Fitting an antibody to the strands and loops of an epimerase

How does an antibody grip a surface that mixes oily side chains, charges and exposed backbone? Nonpolar groups gain from being covered, but polar groups give up water when buried and need new partners. That is the problem on this patch of dTDP-4-dehydrorhamnose 3,5-epimerase from Pseudomonadota. All structures and binding effects here are computed, and none is measured in a laboratory.

The target sequence: MDKGVTLFPGVIVTPLNKVHHSKGDIFHVLKRSESSYSDFGEAYFTSVYAGVTKGWKKHTRMRMNLVVPVGDVTFFIHCEKEGKTESITLGGKHYARLTIEPGYWVAFRGEEQAINLVLNIASLPHDPLEAESFELNRFPLS

The starting antibody variable domains: VH: EVQLVESGGGLVKPGGSLRLSCAASGYTITSSAIHWVRQAPGKGLEWIGYIFLKSEYTHYNEKFKTRFTISVDKAKNSAYLQMNSLRAEDTAVYYCTRRRSFFMTLAYWGQGTLVTVSS VL: DIQMTQSPSSLSASVGDRVTITCRASEDIQDVLAWYQQKPGKVPKLLIYDADTLQTGVPSRFSGTGSGTDYTLTISSLQPEDVATYFCQQGLFEPTTFGQGTKLEIK

This is the structural model for those sequences.
Amino acid sequence: MDKGVTLFPGVIVTPLNKVHHSKGDIFHVLKRSESSYSDFGEAYFTSVYAGVTKGWKKHTRMRMNLVVPVGDVTFFIHCEKEGKTESITLGGKHYARLTIEPGYWVAFRGEEQAINLVLNIASLPHDPLEAESFELNRFPLS
Amino acid sequence: EVQLVESGGGLVKPGGSLRLSCAASGYTITSSAIHWVRQAPGKGLEWIGYIFLKSEYTHYNEKFKTRFTISVDKAKNSAYLQMNSLRAEDTAVYYCTRRRSFFMTLAYWGQGTLVTVSS
Amino acid sequence: DIQMTQSPSSLSASVGDRVTITCRASEDIQDVLAWYQQKPGKVPKLLIYDADTLQTGVPSRFSGTGSGTDYTLTISSLQPEDVATYFCQQGLFEPTTFGQGTKLEIK
Repeated sequence: MDKGVTLFPGVIVTPLNKVHHSKGDIFHVLKRSESSYSDFGEAYFTSVYAGVTKGWKKHTRMRMNLVVPVGDVTFFIHCEKEGKTESITLGGKHYARLTIEPGYWVAFRGEEQAINLVLNIASLPHDPLEAESFELNRFPLS
Repeated sequence: EVQLVESGGGLVKPGGSLRLSCAASGYTITSSAIHWVRQAPGKGLEWIGYIFLKSEYTHYNEKFKTRFTISVDKAKNSAYLQMNSLRAEDTAVYYCTRRRSFFMTLAYWGQGTLVTVSS
Repeated sequence: DIQMTQSPSSLSASVGDRVTITCRASEDIQDVLAWYQQKPGKVPKLLIYDADTLQTGVPSRFSGTGSGTDYTLTISSLQPEDVATYFCQQGLFEPTTFGQGTKLEIK
């Protein structure tokens, strides 16, 4: 099984291989054959400075597959159905893919002083009609 | 102070069924999953599955998925383990547990309830 | 499923001895490794989580080390109350899995 840990019914953390190589490690991300994959719309990197939190954002149709290849990033996921925010820090210590189904509010904070880099492999290309935003004070971060 | 109390264990014949209960007390566990784990006499620990109390989302160890069902009664703040088609190897102490955090480290344990499957 | 293999299956030691128990995972579990103590007739008690972090209230003679697939629980100076069975657990992959246990006795 390639399952990791479930934070909410539609939010899964899947551990990923970081294969050591003398000339540079190989960071596995996502295969089309994995259950976390649904479709490819676009892929992008976003960054976040230490102590800075971006969000809240909710996608109503996009599945996100997120990894942190550089730095450490704490993701905050608010589930309206559960009335709760959960968090997880991904990066060098816990290299894993965070898969988020549509309908969850997401914010994220950089933890490393240098670069904190997030890759999103999204199931849809950018479409503002399926995304919503709120200011950070809309939901508690913990 | 989180307390988990299992009940419903006892003697049952092979092929029989039994429902175990896990009552949460001390304070409400509204957003955490309740896990079931068993331990055969003198043996190690084996994870069965969990349920999220609010959403009722469940996940099972594939070994048990066809015979065991986890459910919840929100009004009683309780989870249940329904065990069907019981076999002698299902003889064990059954615990309900709760995660320490988002990883599967299980920090909170009930006292367990013994299930004996025997002719 | 991730196999967790403990060594040894049992051991006897004297009060004051340094005791070492090892746990090997069949795949890299990224330090998401817990150690439990189960005294006779009691429920398991969490001692160490994240490979090296003591749970609140656990005596400092207990320590954990390791990374990747290889992990170690150490009791620096064995006490009479440490008679128990010790289990490791990986908490990274579902299904979560446990070592078979190590029974520790006093000589």

Numbering runs sequentially along each chain. Antibody residues are marked heavy-chain or light-chain, and all others belong to the target. Each candidate is made from the best design so far, the incumbent, and compared with it.

Light-chain Glu94, in CDR-L3, packs against the target's Gly4 and Val5 and hydrogen-bonds to the backbone of Gly4 and Thr6. What happens when E94Q exchanges its acid for an amide?

Prediction: The candidate is less likely to bind, by the model, and the starting design stays. No reliable bound structure emerges. Glutamine is nearly the same size, so the charge or hydrogen-bond acceptors of the carboxylate may matter.

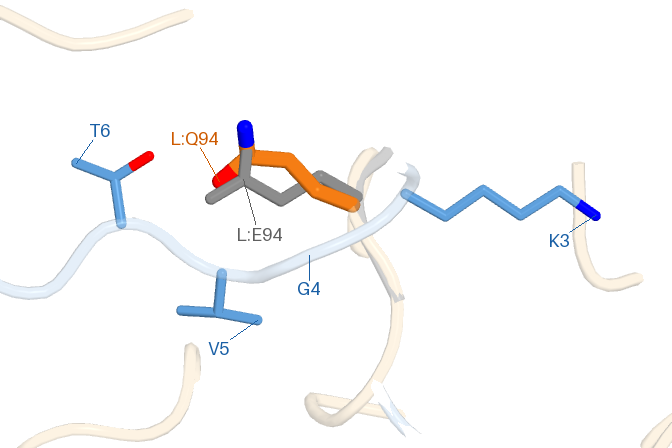
Light-chain E94Q near target Gly4, Val5 and Thr6, with the old side chain gray, the new one orange and target residues blue. Here and below, any dashes link polar atoms that lie close in one sampled model; the text follows the consensus of the predictions, so the two can differ.

Heavy-chain Tyr57, in CDR-H2, rests against the target's Pro9. How does the branched aliphatic side chain of Y57I compare?

Prediction: The calculation disfavors it, again without settling on a complex. Aromatic faces pair well with proline rings, and a merely hydrophobic side chain may be a poor substitute.

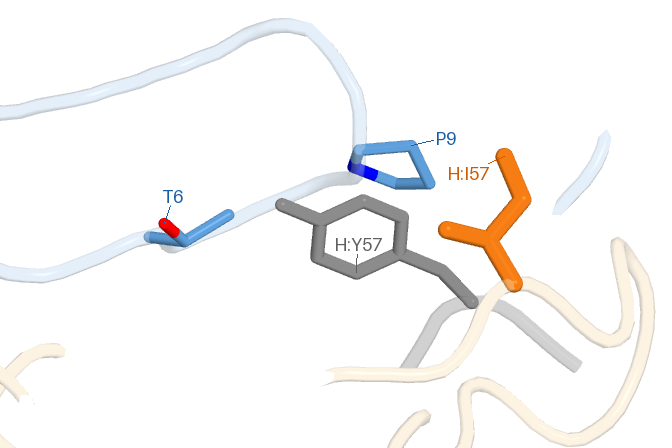
Heavy-chain Y57I with target Thr6 and Pro9.

Heavy-chain Lys54, in the same loop, lies against the target's Glu82 and hydrogen-bonds to its backbone. What does K54Y do?

Prediction: Affinity is expected to stay about the same, and the mutation is not kept. Tyrosine still packs on Glu82, and heavy-chain Phe52 picks up a contact with Thr6. The lysine's charge seems dispensable.

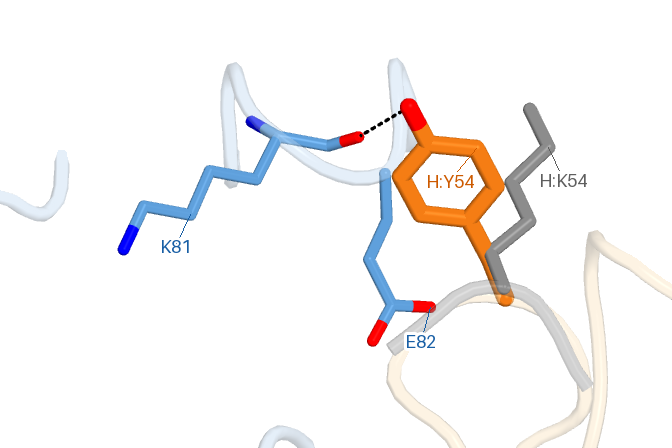
Heavy-chain K54Y with target Lys81 and Glu82.

Heavy-chain Ser32, in CDR-H1, has no consistent contact with the target. What follows from S32P?

Prediction: This candidate is favored by the calculation and becomes the incumbent. The proline packs against the target's Lys84, whose long hydrocarbon stem suits a nonpolar ring. Proline also restricts the backbone, which may help hold the loop in shape.

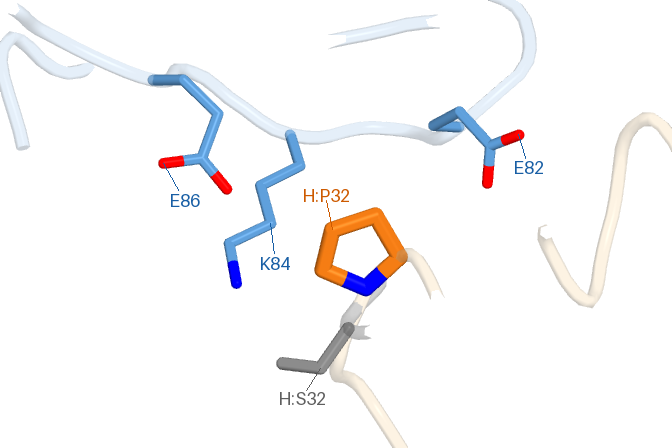
Heavy-chain S32P with target Glu82, Lys84 and Glu86.

Light-chain Phe93, in CDR-L3, sits against the target's Pro15. Does the hydroxyl added by F93Y matter?

Prediction: The model finds binding about as likely as before, so the incumbent stands. Tyrosine keeps the Pro15 contact, and its hydroxyl has no evident partner.

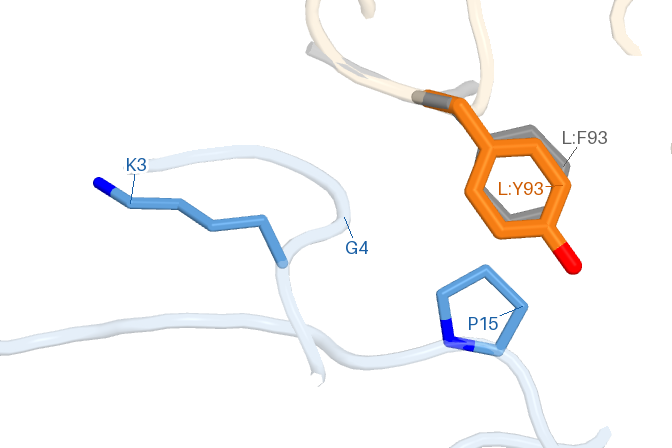
Light-chain F93Y with target Lys3, Gly4 and Pro15.

Heavy-chain Lys54 contacts the target's Glu82, while light-chain Glu94 lies along Gly4 to Thr6. What if they change together, as heavy-chain K54Y + light-chain E94V?

Prediction: The pair is expected to reduce affinity sharply, and no dependable bound arrangement appears. K54Y alone was neutral on the starting design, so suspicion falls on E94V. Valine's side chain cannot hydrogen-bond, and both replacements tried here remove the carboxylate.

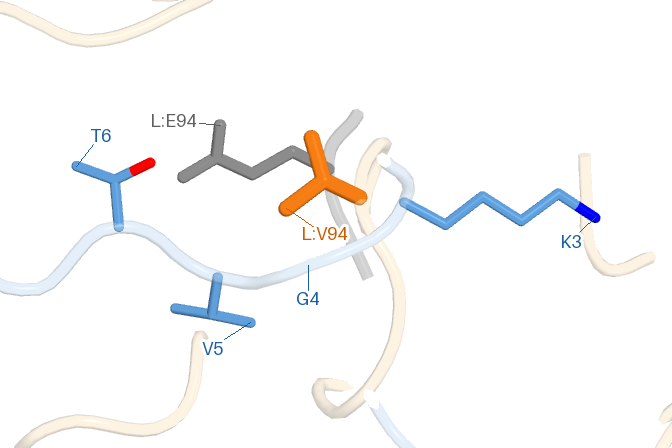
Light-chain E94V with target Gly4, Val5 and Thr6.

Light-chain Asp31, in CDR-L1, only grazes the target's Lys93, and light-chain Phe93 meets Pro15. How does light-chain D31Y + F93Y fare?

Prediction: It is more likely to bind, by the model, and both mutations pass into the new incumbent. Light-chain Tyr31 packs on Lys93, while light-chain Tyr93 stays on Pro15. Since F93Y alone made little difference, D31Y probably supplies the gain. A ring that lies against a lysine can apparently serve better than an opposite charge that hardly reaches it.

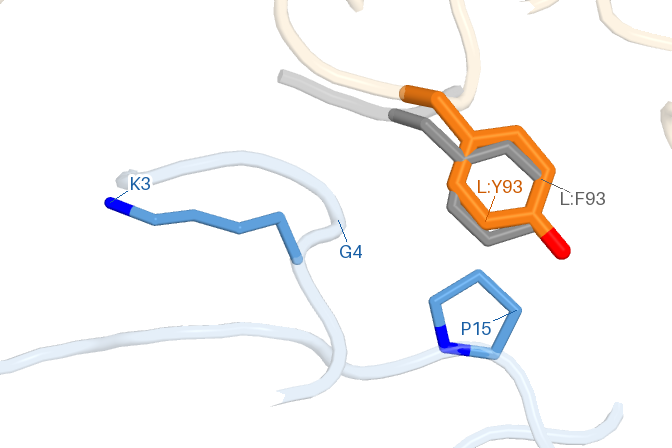
Light-chain F93Y, made together with D31Y, near target Lys3, Gly4 and Pro15.

In this incumbent, heavy-chain Lys54 packs on the target's Glu82 and light-chain Tyr93 on Pro15. What comes of heavy-chain K54H + light-chain Y93S?

Prediction: The calculation has no real preference, and neither mutation is retained. The histidine packs on Glu82 and hydrogen-bonds to it through its own backbone. The serine leaves Pro15 for Lys3, which also gains a salt bridge with light-chain Glu27, and light-chain Gln30 contacts His94. These additions may offset the lost ring.

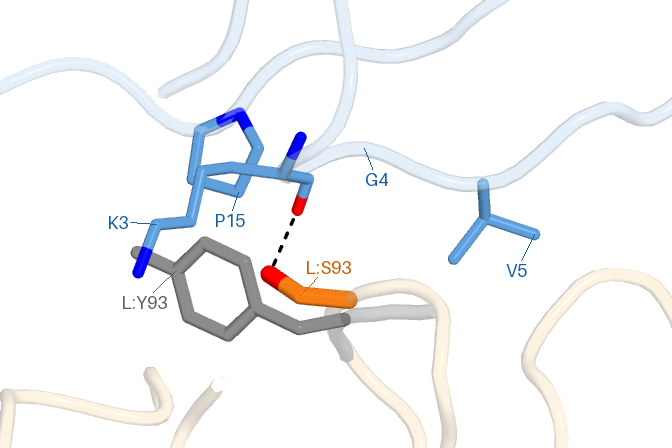
Light-chain Y93S, made together with heavy-chain K54H, near target Lys3 and Pro15.

Heavy-chain Ser55, in CDR-H2, hydrogen-bonds to the target's Glu82 through both backbone and side chain. What happens when S55R puts a positive charge beside that acid?

Prediction: Reduced affinity is expected, and the serine stays. Arginine does form a salt bridge with Glu82, packs on Pro9 and hydrogen-bonds to the target's Tyr104. But it also approaches the positive Lys81, and light-chain Glu94 loses its contacts with Gly4, Val5 and Thr6. Repulsion and a shifted fit plausibly outweigh the new bonds.

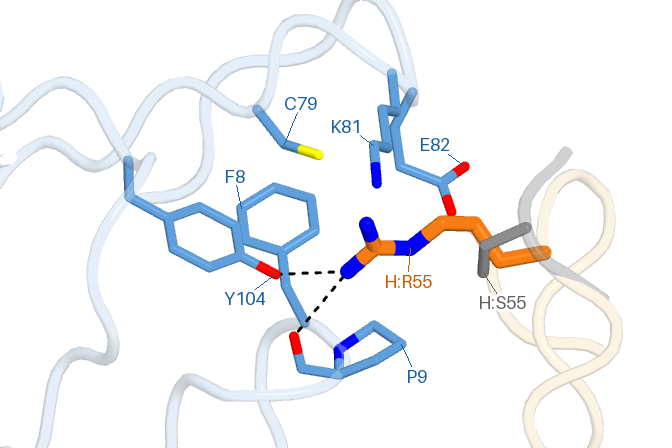
Heavy-chain S55R with target Pro9, Lys81, Glu82 and Tyr104.

Heavy-chain Pro32 touches the target's Lys84, and heavy-chain Tyr57 touches Pro9. What is the effect of heavy-chain P32G + Y57E?

Prediction: The candidate is disfavored by the calculation and set aside. The glycine backbone bonds to Glu82, and the glutamate still reaches Pro9. Despite some gains elsewhere, hydrogen bonds disappear between heavy-chain Tyr50 and Thr6 and between heavy-chain Ser55 and Glu82. A looser loop, the missing aromatic ring or both could be responsible.

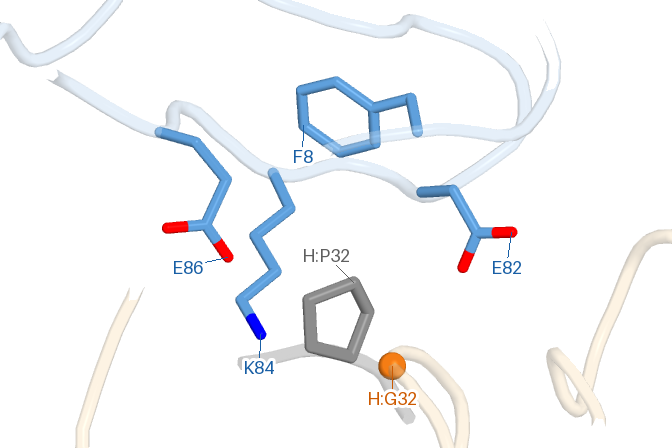
Heavy-chain P32G, made together with Y57E, near target Glu82 and Lys84.

Heavy-chain Phe102, in CDR-H3, lies against a hydrophobic cluster formed by the target's Val5, Leu7, Val13 and Ile88. How is F102Y received there?

Prediction: Little change in affinity is expected, and the incumbent remains. Tyrosine keeps Leu7 and Ile88 but exchanges the two valines for Ser87, apparently an even trade.

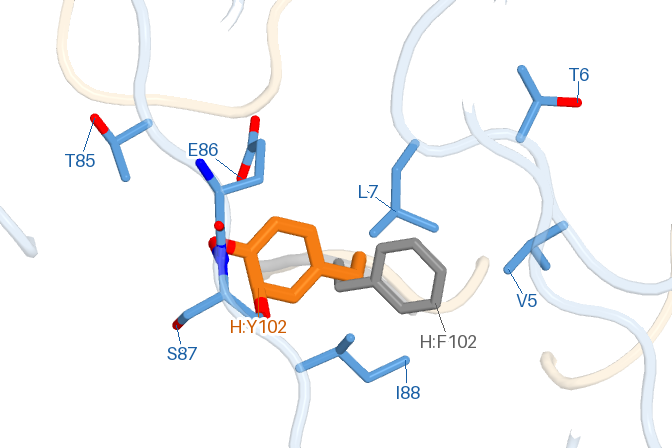
Heavy-chain F102Y with target Val5, Leu7, Val13, Ser87 and Ile88.

Heavy-chain Tyr57 packs on the target's Pro9, and light-chain Tyr31 on Lys93. What if both become smaller polar residues, in heavy-chain Y57T + light-chain Y31Q?

Prediction: By the model, this candidate is far less likely to bind, and it is dropped. Both replacements still touch the same partners, and new contacts form with Lys84 and Thr6. However, heavy-chain Tyr50 and light-chain Glu94 lose their hydrogen bonds to Thr6, and the latter also leaves Val5. Broad rings may steady the whole interface, though the two mutations cannot be judged separately.

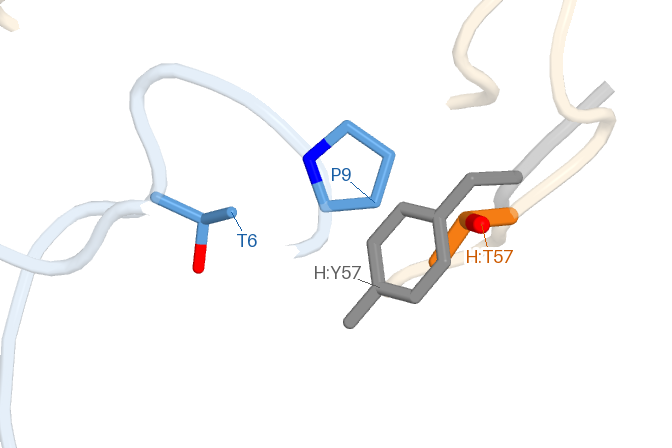
Heavy-chain Y57T, made together with light-chain Y31Q, near target Thr6 and Pro9.

Heavy-chain Phe103, in CDR-H3, contacts the target's Ile88 and His94. What does F103L change?

Prediction: The calculation rates it about level with the incumbent, which stays. Leucine packs on Val5, Val13 and Ile88, while heavy-chain Phe102 loses Leu7 and Ile88. Heavy-chain Arg99 gains a salt bridge with Glu86. The loop seems to redistribute its contacts without net benefit.

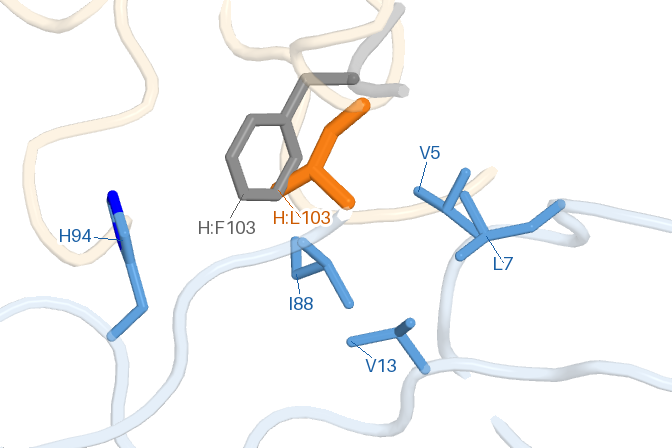
Heavy-chain F103L with target Val5, Val13, Ile88 and His94.

Heavy-chain Phe102 still covers the target's Val5, Leu7, Val13 and Ile88. What happens when F102G removes its side chain?

Prediction: The mutation is expected to enhance affinity greatly, and it is adopted. The glycine backbone hydrogen-bonds to Glu86 and to the backbone of Ser87. Glu86 also gains a hydrogen bond from heavy-chain Ser31 and a salt bridge with heavy-chain Arg99, although light-chain Glu94 loses its backbone bond to Gly4. Glycine's small size and flexibility probably let the loop settle against the strand, which neither aromatic residue seems to allow.

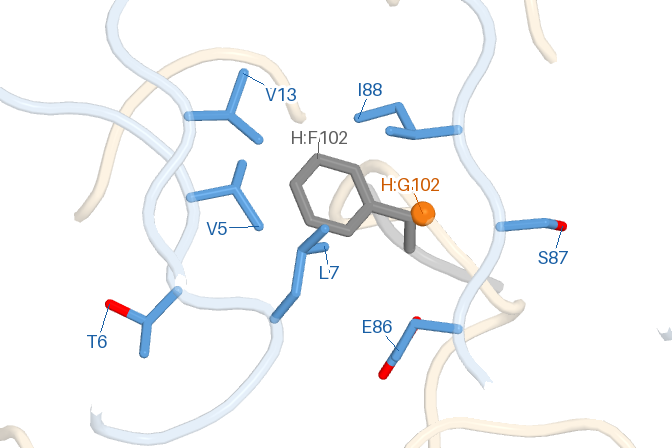
Heavy-chain F102G with target Leu7, Glu86, Ser87 and Ile88.

The best design overall carries heavy-chain S32P + F102G and light-chain D31Y + F93Y. The calculation strongly favors it over the start and models its interface with confidence.

Its sequence: VH: EVQLVESGGGLVKPGGSLRLSCAASGYTITSPAIHWVRQAPGKGLEWIGYIFLKSEYTHYNEKFKTRFTISVDKAKNSAYLQMNSLRAEDTAVYYCTRRRSGFMTLAYWGQGTLVTVSS VL: DIQMTQSPSSLSASVGDRVTITCRASEDIQYVLAWYQQKPGKVPKLLIYDADTLQTGVPSRFSGTGSGTDYTLTISSLQPEDVATYFCQQGLYEPTTFGQGTKLEIK

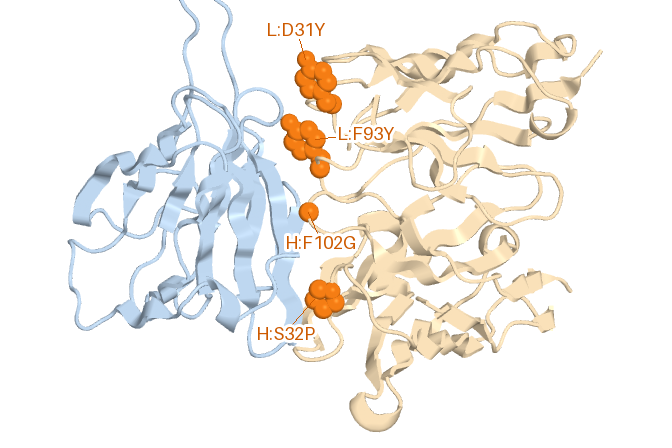
The final complex, with the target pale blue, the antibody pale orange and side chains that differ from the start as orange spheres.

What, then, does this target want? Along its Glu86 and Ser87, the predictions favor close backbone contact from heavy-chain Gly102, supported by heavy-chain Ser31, Arg99 and Ser101. Around its Thr6, they favor keeping light-chain Glu94 and the hydrogen bond from heavy-chain Tyr50. Elsewhere they favor rings: heavy-chain Tyr57 on Pro9, heavy-chain Pro32 on Lys84 and light-chain Tyr31 on Lys93. Its Glu82 is well served by the small, hydrogen-bonding heavy-chain Ser55.

Heavy-chain positions 54 and 103 and light-chain position 93 appear tolerant of the replacements tried. The predictions argue against removing the carboxylate of light-chain Glu94, giving up the aromatic ring of heavy-chain Tyr57, placing a long positive side chain at heavy-chain position 55 near the target's Lys81, or keeping a bulky ring at heavy-chain position 102.